Engineer: The target is an FDX-ACB domain-containing protein from Actinomycetota.

Target sequence: MPIFSRRALPDDVRRALDLPAGDRVLAAARSGDRWLAATRLALYVVGSAADAGAGPVRRHLWSDVDRASFAPEPPAITVHWVTGSVEELPLDPPVPVAFAQTLRERIQSSVVHVESVTVPGAGPVRVALRRGEAGELFTQVIGTGRVDLADPAVAALLDEVEARVRAAAGLRA

Starting minibinder: MSLEVNFRSLRDMSKEEFLEELREVLREVKDDEGAERVLRLFLRQGRGNFPKDVTEEDLREVLREVRR

The two are predicted to dock like this:
């Protein structure tokens, strides 16, 4: 059986991804006039209106995704970006089960540990230890509002939560 | 004045833009302990969340500039 996801992606779209060395497409899906490609390192959104080349091309590291969910009727993926924005990506039938499974696996693989906390003045915040493109570990503070780092209670809380999240993975504070 | 800190977007800034945002935050911090906490928050986010040409020494220099 050849690589299933590679057959779904047109050659001009594949070339436009301009993948870094060692990366590869794991799964692909069509979303109206766009293509979605899940690679080992990133999620790509490629517009089909770029006859002079595949542009616009959007590249999002897996650590740029806070979470994603799949709705079956009509089929769509909802991506919650770490920036707080929410993007719905409708999926063309037939439902690309392999793409949805790959998306979930890559997002989960990028999260080493996560803790939720309520930050005064900002509401719920998630502090995640993520795995970056080169395998490096780093923390993210993910929330929907402004975080006032000049507020000493806020800074102390986030400092403590980050330390706990790092310690859960065996890292020094 | 509080600042919106969106850690994801920091990587997409130029080095100059990133350091200026950090200066603005640090200017609002009232004491040295708070400033160290802010610095530590940025340091822990590592190279994946900074512009690629920003170093740990750049962050420490900004702290020294602002708290002098």
């Amino acid at each position: 059986m050849p690589i299933f996801s590679r057959r779904a992606l047109p050659d001009d779209v594949r070339r436009a991804l301009d993948l870094p060395a060692g990366d590869r497409v794991l799964a692909a899906a069509r979303s109206g006039d766009r293509w979605l490609a899940a690679t080992r390192l990133a999620l790509y959104v490629v517009g089909s209106a770029a006859d002079a080349g595949a542009g616009p091309v959007r590249r999002h590291l897996w650590s740029d995704v806070d979470r994603a969910s799949f709705a079956p009727e009509p089929p769509a993926i909802t991506v919650h970006w770490v920036t707080g924005s929410v993007e719905e990506l409708p999926l063309d039938p037939p439902v690309p089960v392999a793409f949805a499974q790959t998306l979930r696996e890559r997002i989960q693989s990028s999260v080493v540990h996560v803790e939720s906390v309520t930050v005064p003045g900002a509401g719920p915040v998630r502090v995640a230890l993520r795995r970056g493109e080169a395998g490096e570990l780093f923390t993210q503070v993910i929330g929907t509002g402004r975080v006032d780092l000049a507020d000493p209670a806020v800074a102390a809380l986030l400092d403590e939560v980050e330390a706990r999240v790092r310690a859960a993975a065996g890292l020094r504070a | 004045m509080s600042l919106e800190v969106n850690f994801r977007s920091l990587r997409d800034m130029s080095k100059e833009e990133f350091l200026e945002e950090l200066r603005e935050v640090l200017r609002e911090v009232k004491d040295d302990e708070g400033a160290e906490r802010v610095l530590r928050l940025f340091l822990r986010q590592g190279r994946g969340n900074f512009p690629k040409d920003v170093t740990e020494e750049d962050l420490r220099e900004v702290l020294r500039e602002v708290r002098r």

Analyst: All structures and binding changes here are computed predictions, not lab measurements.

Engineer: Which better describes the binder's R44H candidate: stronger than the start, or weaker?

Analyst: Neither; it's predicted to bind about equally. The binder can't be placed reliably with either residue, and the start remains the reference.

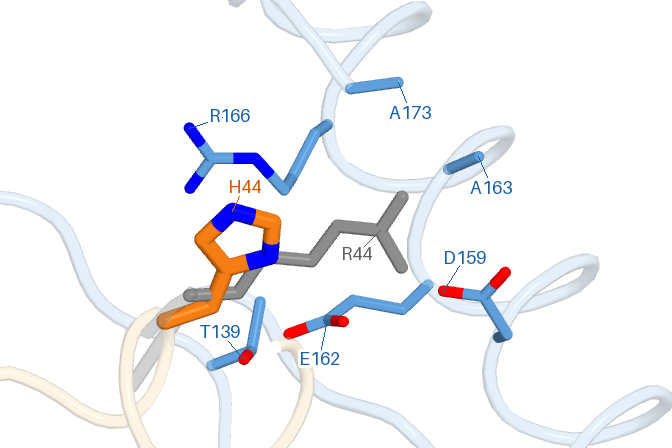
R44H, with the old side chain gray, the new one orange, and target residues including D159, E162 and R166 blue. Throughout, dashed lines are the polar contacts of just the one model drawn; the text goes by what most predictions agree on, which may be fewer bonds.

Engineer: Would Q45G hurt how this binder sticks to the target?

Analyst: Yes, it's predicted to hurt. There is still no dependable pose, though glycine may loosen the binder's third helix, where it sits.

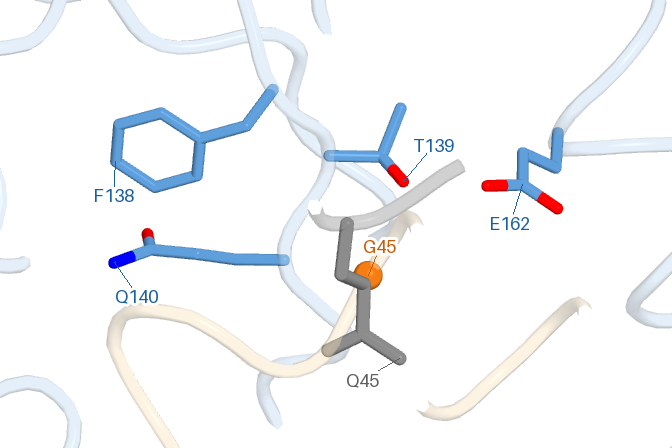
Q45G with target T139, Q140 and E162.

Engineer: Is Q45R, at the same position, an upgrade?

Analyst: No, a predicted downgrade. With the placement still uncertain, contacts can't explain why.

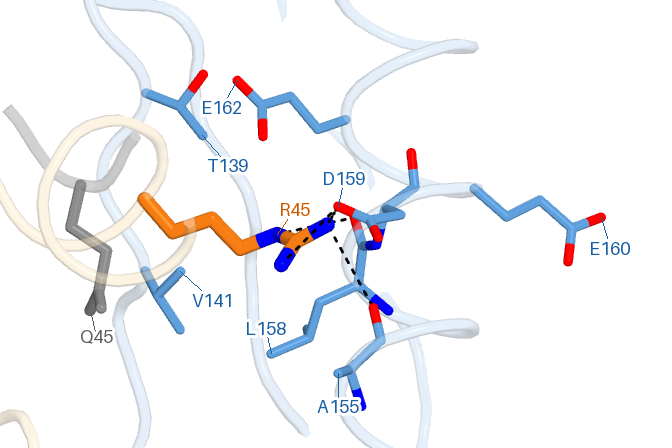
Q45R with target T139 and E162, the old binder overlaid on the new pose.

Engineer: E4P/L41N changes a loop and the third helix. Stronger or weaker than the reference?

Analyst: Weaker, by prediction. No clear pose emerges, and the two mutations' effects can't be separated.

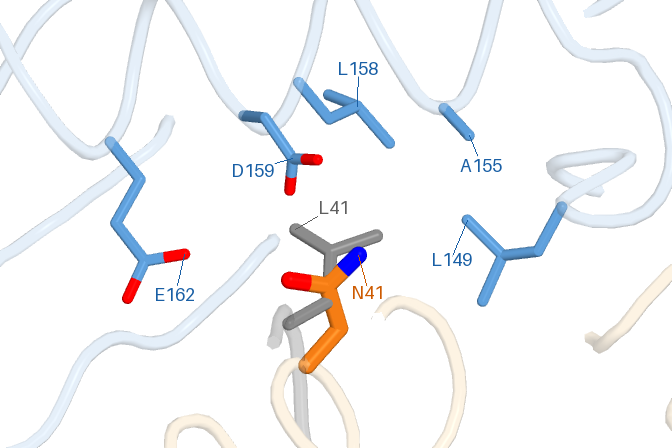
L41N with target A155, L158 and D159.

Engineer: Would L41I on its own hurt binding?

Analyst: No, it's predicted to help greatly, and it becomes the reference. The binder now has a defined pose, with I41 against target A155, L158 and D159. Isoleucine is hydrophobic like leucine but branches nearer the backbone, a shape that may fit this helix of the target better.

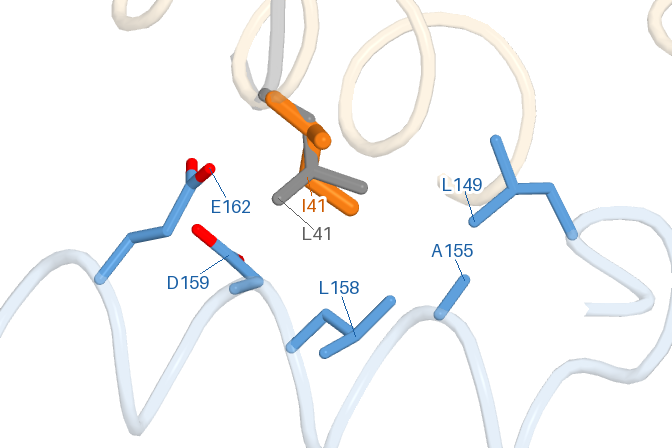
L41I with target A155, L158 and D159.

Engineer: Is D12H/R44Q an upgrade? Binder loop residue D12 has no steady partner. R44 forms salt bridges with target D159 and E162, lies against R166, and shares a backbone hydrogen bond with T139.

Analyst: No, a large predicted downgrade, and the pose becomes uncertain. Neutral glutamine can't keep those salt bridges, a likely cause, though D12H may contribute.

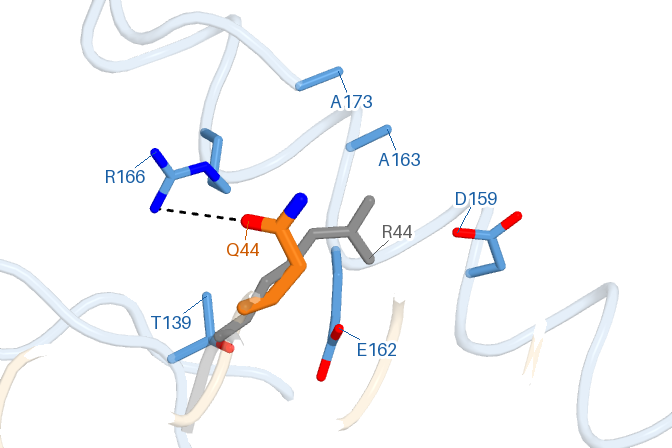
R44Q with target D159, E162 and R166.

Engineer: R44Y replaces only that arginine. A stronger binder or a weaker one?

Analyst: A far weaker one in the prediction, with no reliable placement. This suggests that the target's acidic pair, D159 and E162, favors a long, positive side chain over an aromatic ring.

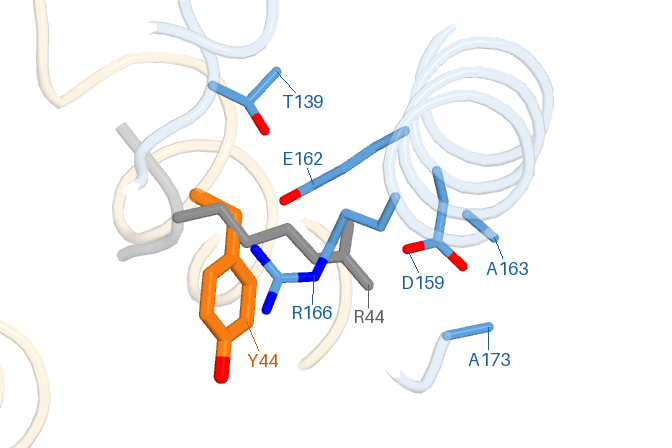
R44Y with target D159, E162 and R166.

Engineer: Would V5I/Q45M hurt? Binder loop residue V5 pairs its backbone with target V147, while Q45 rests on target T139 and hydrogen-bonds to E162.

Analyst: Yes, it's predicted to hurt badly, leaving no clear pose. Methionine can't replace glutamine's hydrogen bond, and isoleucine might crowd the loop; either could be responsible.

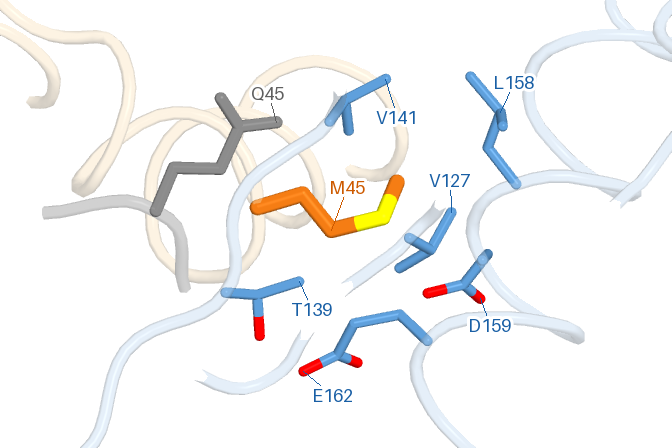
Q45M with target T139, V141 and E162.

Engineer: Is E4D/Q45N an upgrade? It shortens both that glutamine and binder E4, which lies against target R146 and D148.

Analyst: Yes, a predicted upgrade, and the new reference. D4 forms a salt bridge with target R146, and N45 hydrogen-bonds to both T139 and E162. Binder S2 also bonds to target R146, and L3 takes over V5's backbone pairing with target V147. Binder F7 and V25 lose their packing on target V141 and L149, respectively. The added polar contacts may explain the gain, but neither mutation can be credited alone.

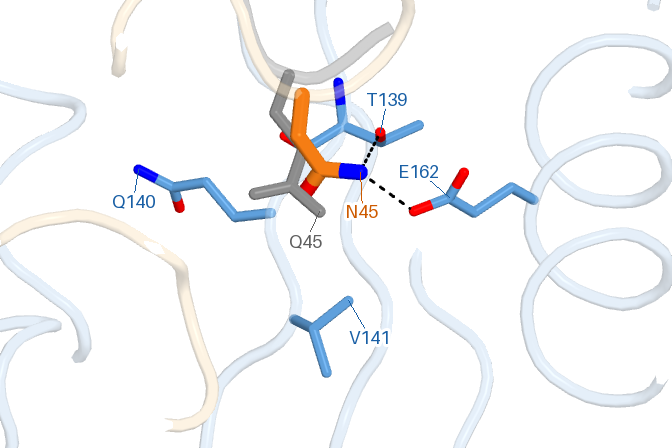
Q45N with target T139 and E162.

Engineer: Is L3E/V38F stronger or weaker? L3 makes that backbone pairing, and V38, in the binder's third helix, touches target L149.

Analyst: Much weaker, as modelled, with no trustworthy pose. A charge near the target's hydrophobic V147 and L149 could be unfavorable, or phenylalanine could be too bulky.

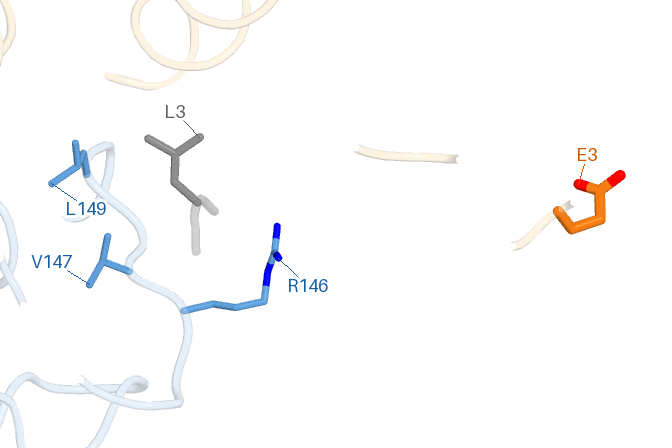
L3E, overlaid on the earlier pose, with target R146, V147 and L149.

Engineer: Would F7L hurt? F7, in the binder's first helix, also leans on target L149.

Analyst: Yes, it's expected to hurt. L7 only grazes target T139 and V141. Binder V25 regains target L149, but V5 loses its contacts with target V125 and G145. The larger ring probably fills this hydrophobic space better and helps position the loop.

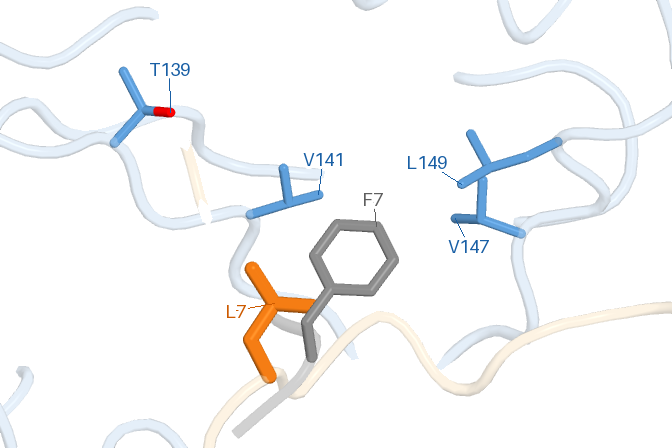
F7L with target V141, V147 and L149.

Engineer: Is N6Q an upgrade? Binder loop residue N6 hydrogen-bonds to the backbone of target V82 and pairs its own backbone with V141.

Analyst: No, a steep predicted downgrade. Q6 merely brushes target V147, and binder S2 and L3 lose their bonds to target R146 and V147, although new packing appears elsewhere. One extra methylene seems enough to shift the loop out of alignment.

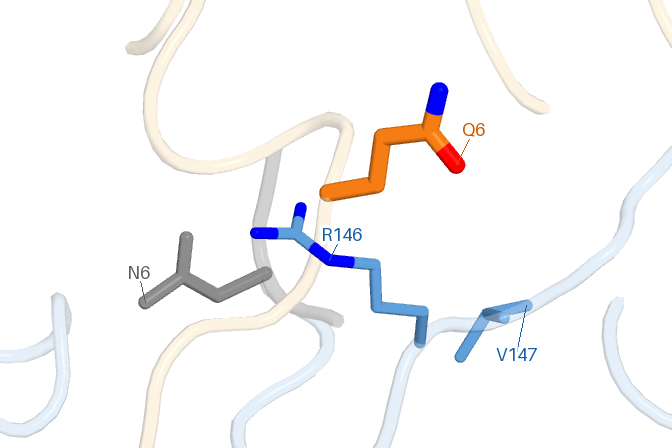
N6Q with target R146 and V147, the old binder overlaid on the new pose.

Engineer: Is R11K/I41V stronger or weaker? In the binder's first helix, R11 forms a salt bridge with target D64, while I41 currently touches target L149, A155, L158 and D159.

Analyst: Far weaker, the prediction says. K11 has no steady partner, V41 keeps only L158 and D159, and binder V5 loses packing too. Both mutations preserve chemical character but shorten reach, so either may matter.

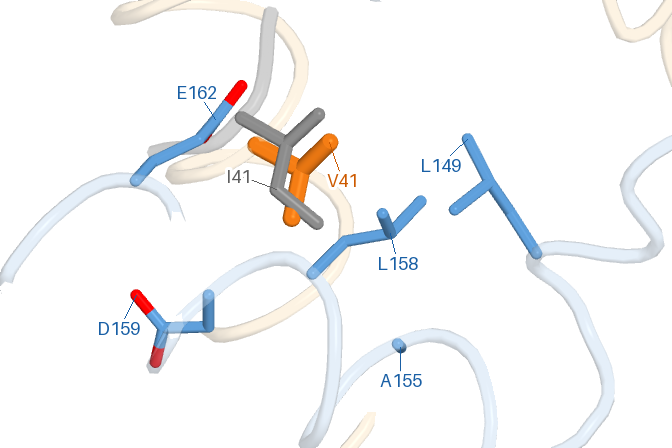
I41V with target L149, A155, L158 and D159.

Engineer: Would D4E/R40L hurt? Binder D4 has its salt bridge to target R146, and R40, in the third helix, has one to target D159.

Analyst: Yes, the predicted harm is large, and the placement turns uncertain. Leucine can't pair with D159, and the longer glutamate may suit R146 less well. Their shares of the loss are unknown.

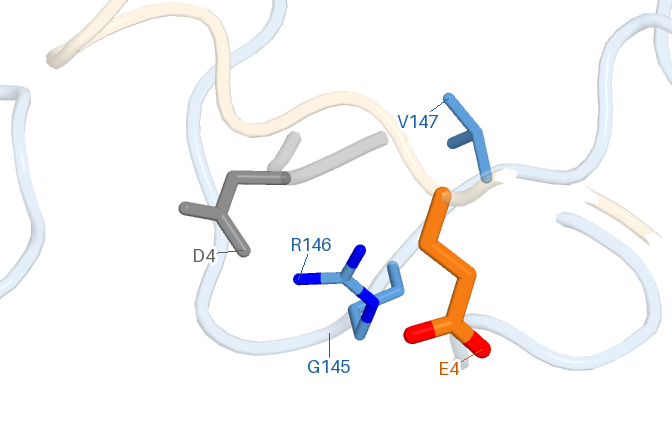
D4E, overlaid on the earlier pose, with target G145, R146 and V147.

Engineer: Is R11V an upgrade? It changes just the arginine paired with target D64.

Analyst: No, a major predicted downgrade. V11 makes no lasting contact, and binder R47 leaves target F138, though V25 picks up target L149. Valine has neither the charge nor the length for D64, which suggests that this salt bridge matters.

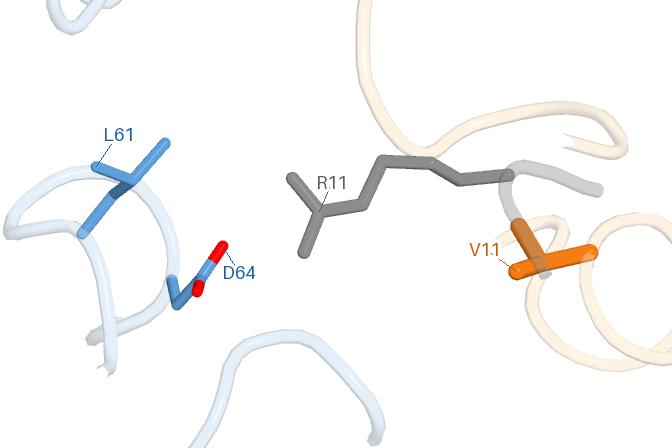
R11V with target L61 and D64.

Engineer: Is N45E/N49P stronger or weaker? Binder N45 bonds to target T139 and E162, and loop residue N49 skims target F138, T139 and Q140.

Analyst: Predicted to be much weaker, without a dependable pose. Glutamate may be repelled by target E162, though proline could also distort the binder's loop.

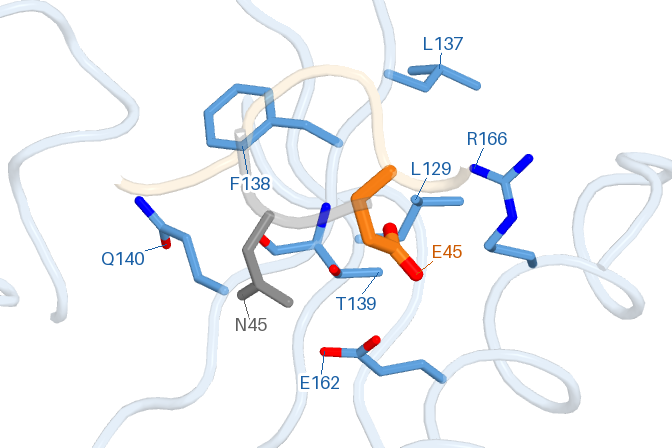
N45E, overlaid on the earlier pose, with target T139, E162 and R166.

Engineer: Would D4P hurt? It replaces the aspartate paired with target R146.

Analyst: No, it's actually predicted to help, and it becomes the reference. P4 loses the salt bridge and only lightly touches target G145, R146 and V147. Binder F7 moves from target L149 to V141. Binder N49 replaces R47 against target F138 and bonds to the backbone of T139. Proline may stiffen the loop in a useful shape. It also appeared in the E4P/L41N candidate, but without I41 or N45.

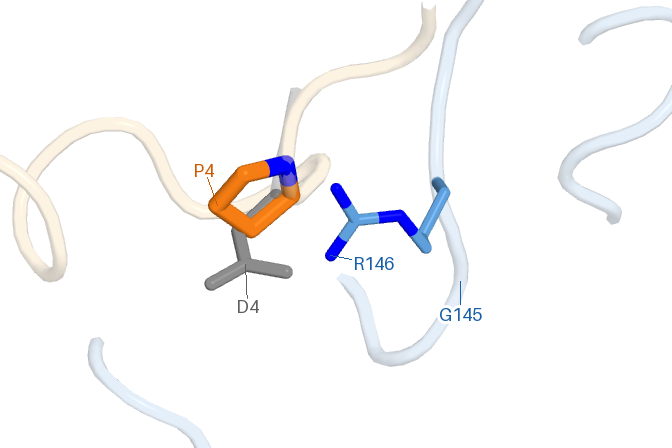
D4P with target G145 and R146.

Engineer: Is N45Y an upgrade? Binder N45 still hydrogen-bonds to target T139 and E162.

Analyst: No, a large predicted downgrade, with no clear pose. Tyrosine can form hydrogen bonds, but its ring is probably too big for the spot asparagine occupies.

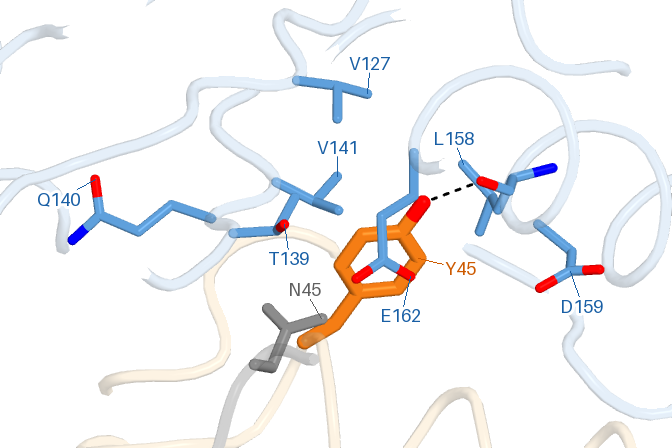
N45Y with target T139, V141 and E162.

Engineer: Which candidate comes out best overall?

Analyst: The one carrying E4P/L41I/Q45N, predicted to bind far better than the start, with a confidently modelled interface.

Its sequence: MSLPVNFRSLRDMSKEEFLEELREVLREVKDDEGAERVLRIFLRNGRGNFPKDVTEEDLREVLREVRR

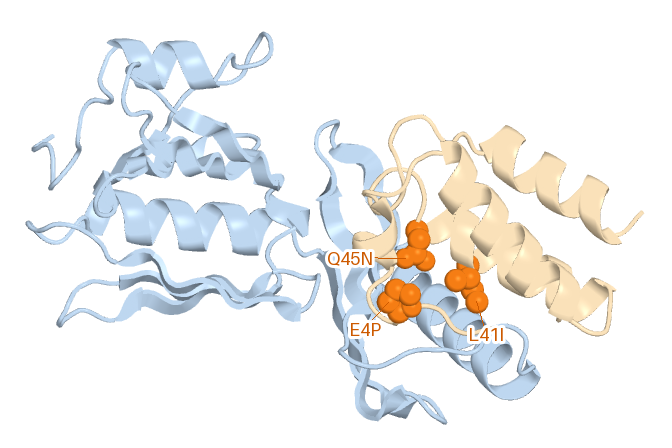
The final complex, with the target pale blue, the binder pale orange, and side chains that differ from the start as orange spheres.

Engineer: What does this target want from a binder?

Analyst: The predictions favor isoleucine at binder position 41 against target A155 and L158, with hydrophobic V25, V38 and F42 around target L149. They favor arginines facing the target's acids: R37, R40 and R44 at D159, R44 also at E162, and R8 and R11 at D64. Among those arginines, only R11 and R44 have support from single mutations.

They also favor short, neutral hydrogen-bonding side chains: N45 for target T139 and E162, and N6, which in the final design reaches the backbone of target T83 and G143. Nearby, the binder does best with an aromatic ring at 7 and proline at 4, while L3 and V5 pair their backbones with target V147 and G145.

The changes they disfavor are removing the arginine at 11 or 44, lengthening 6, shrinking 7, and putting glycine or a bulky residue at 45. Even conservative swaps call for care, since reach and shape appear to matter as much as chemical class.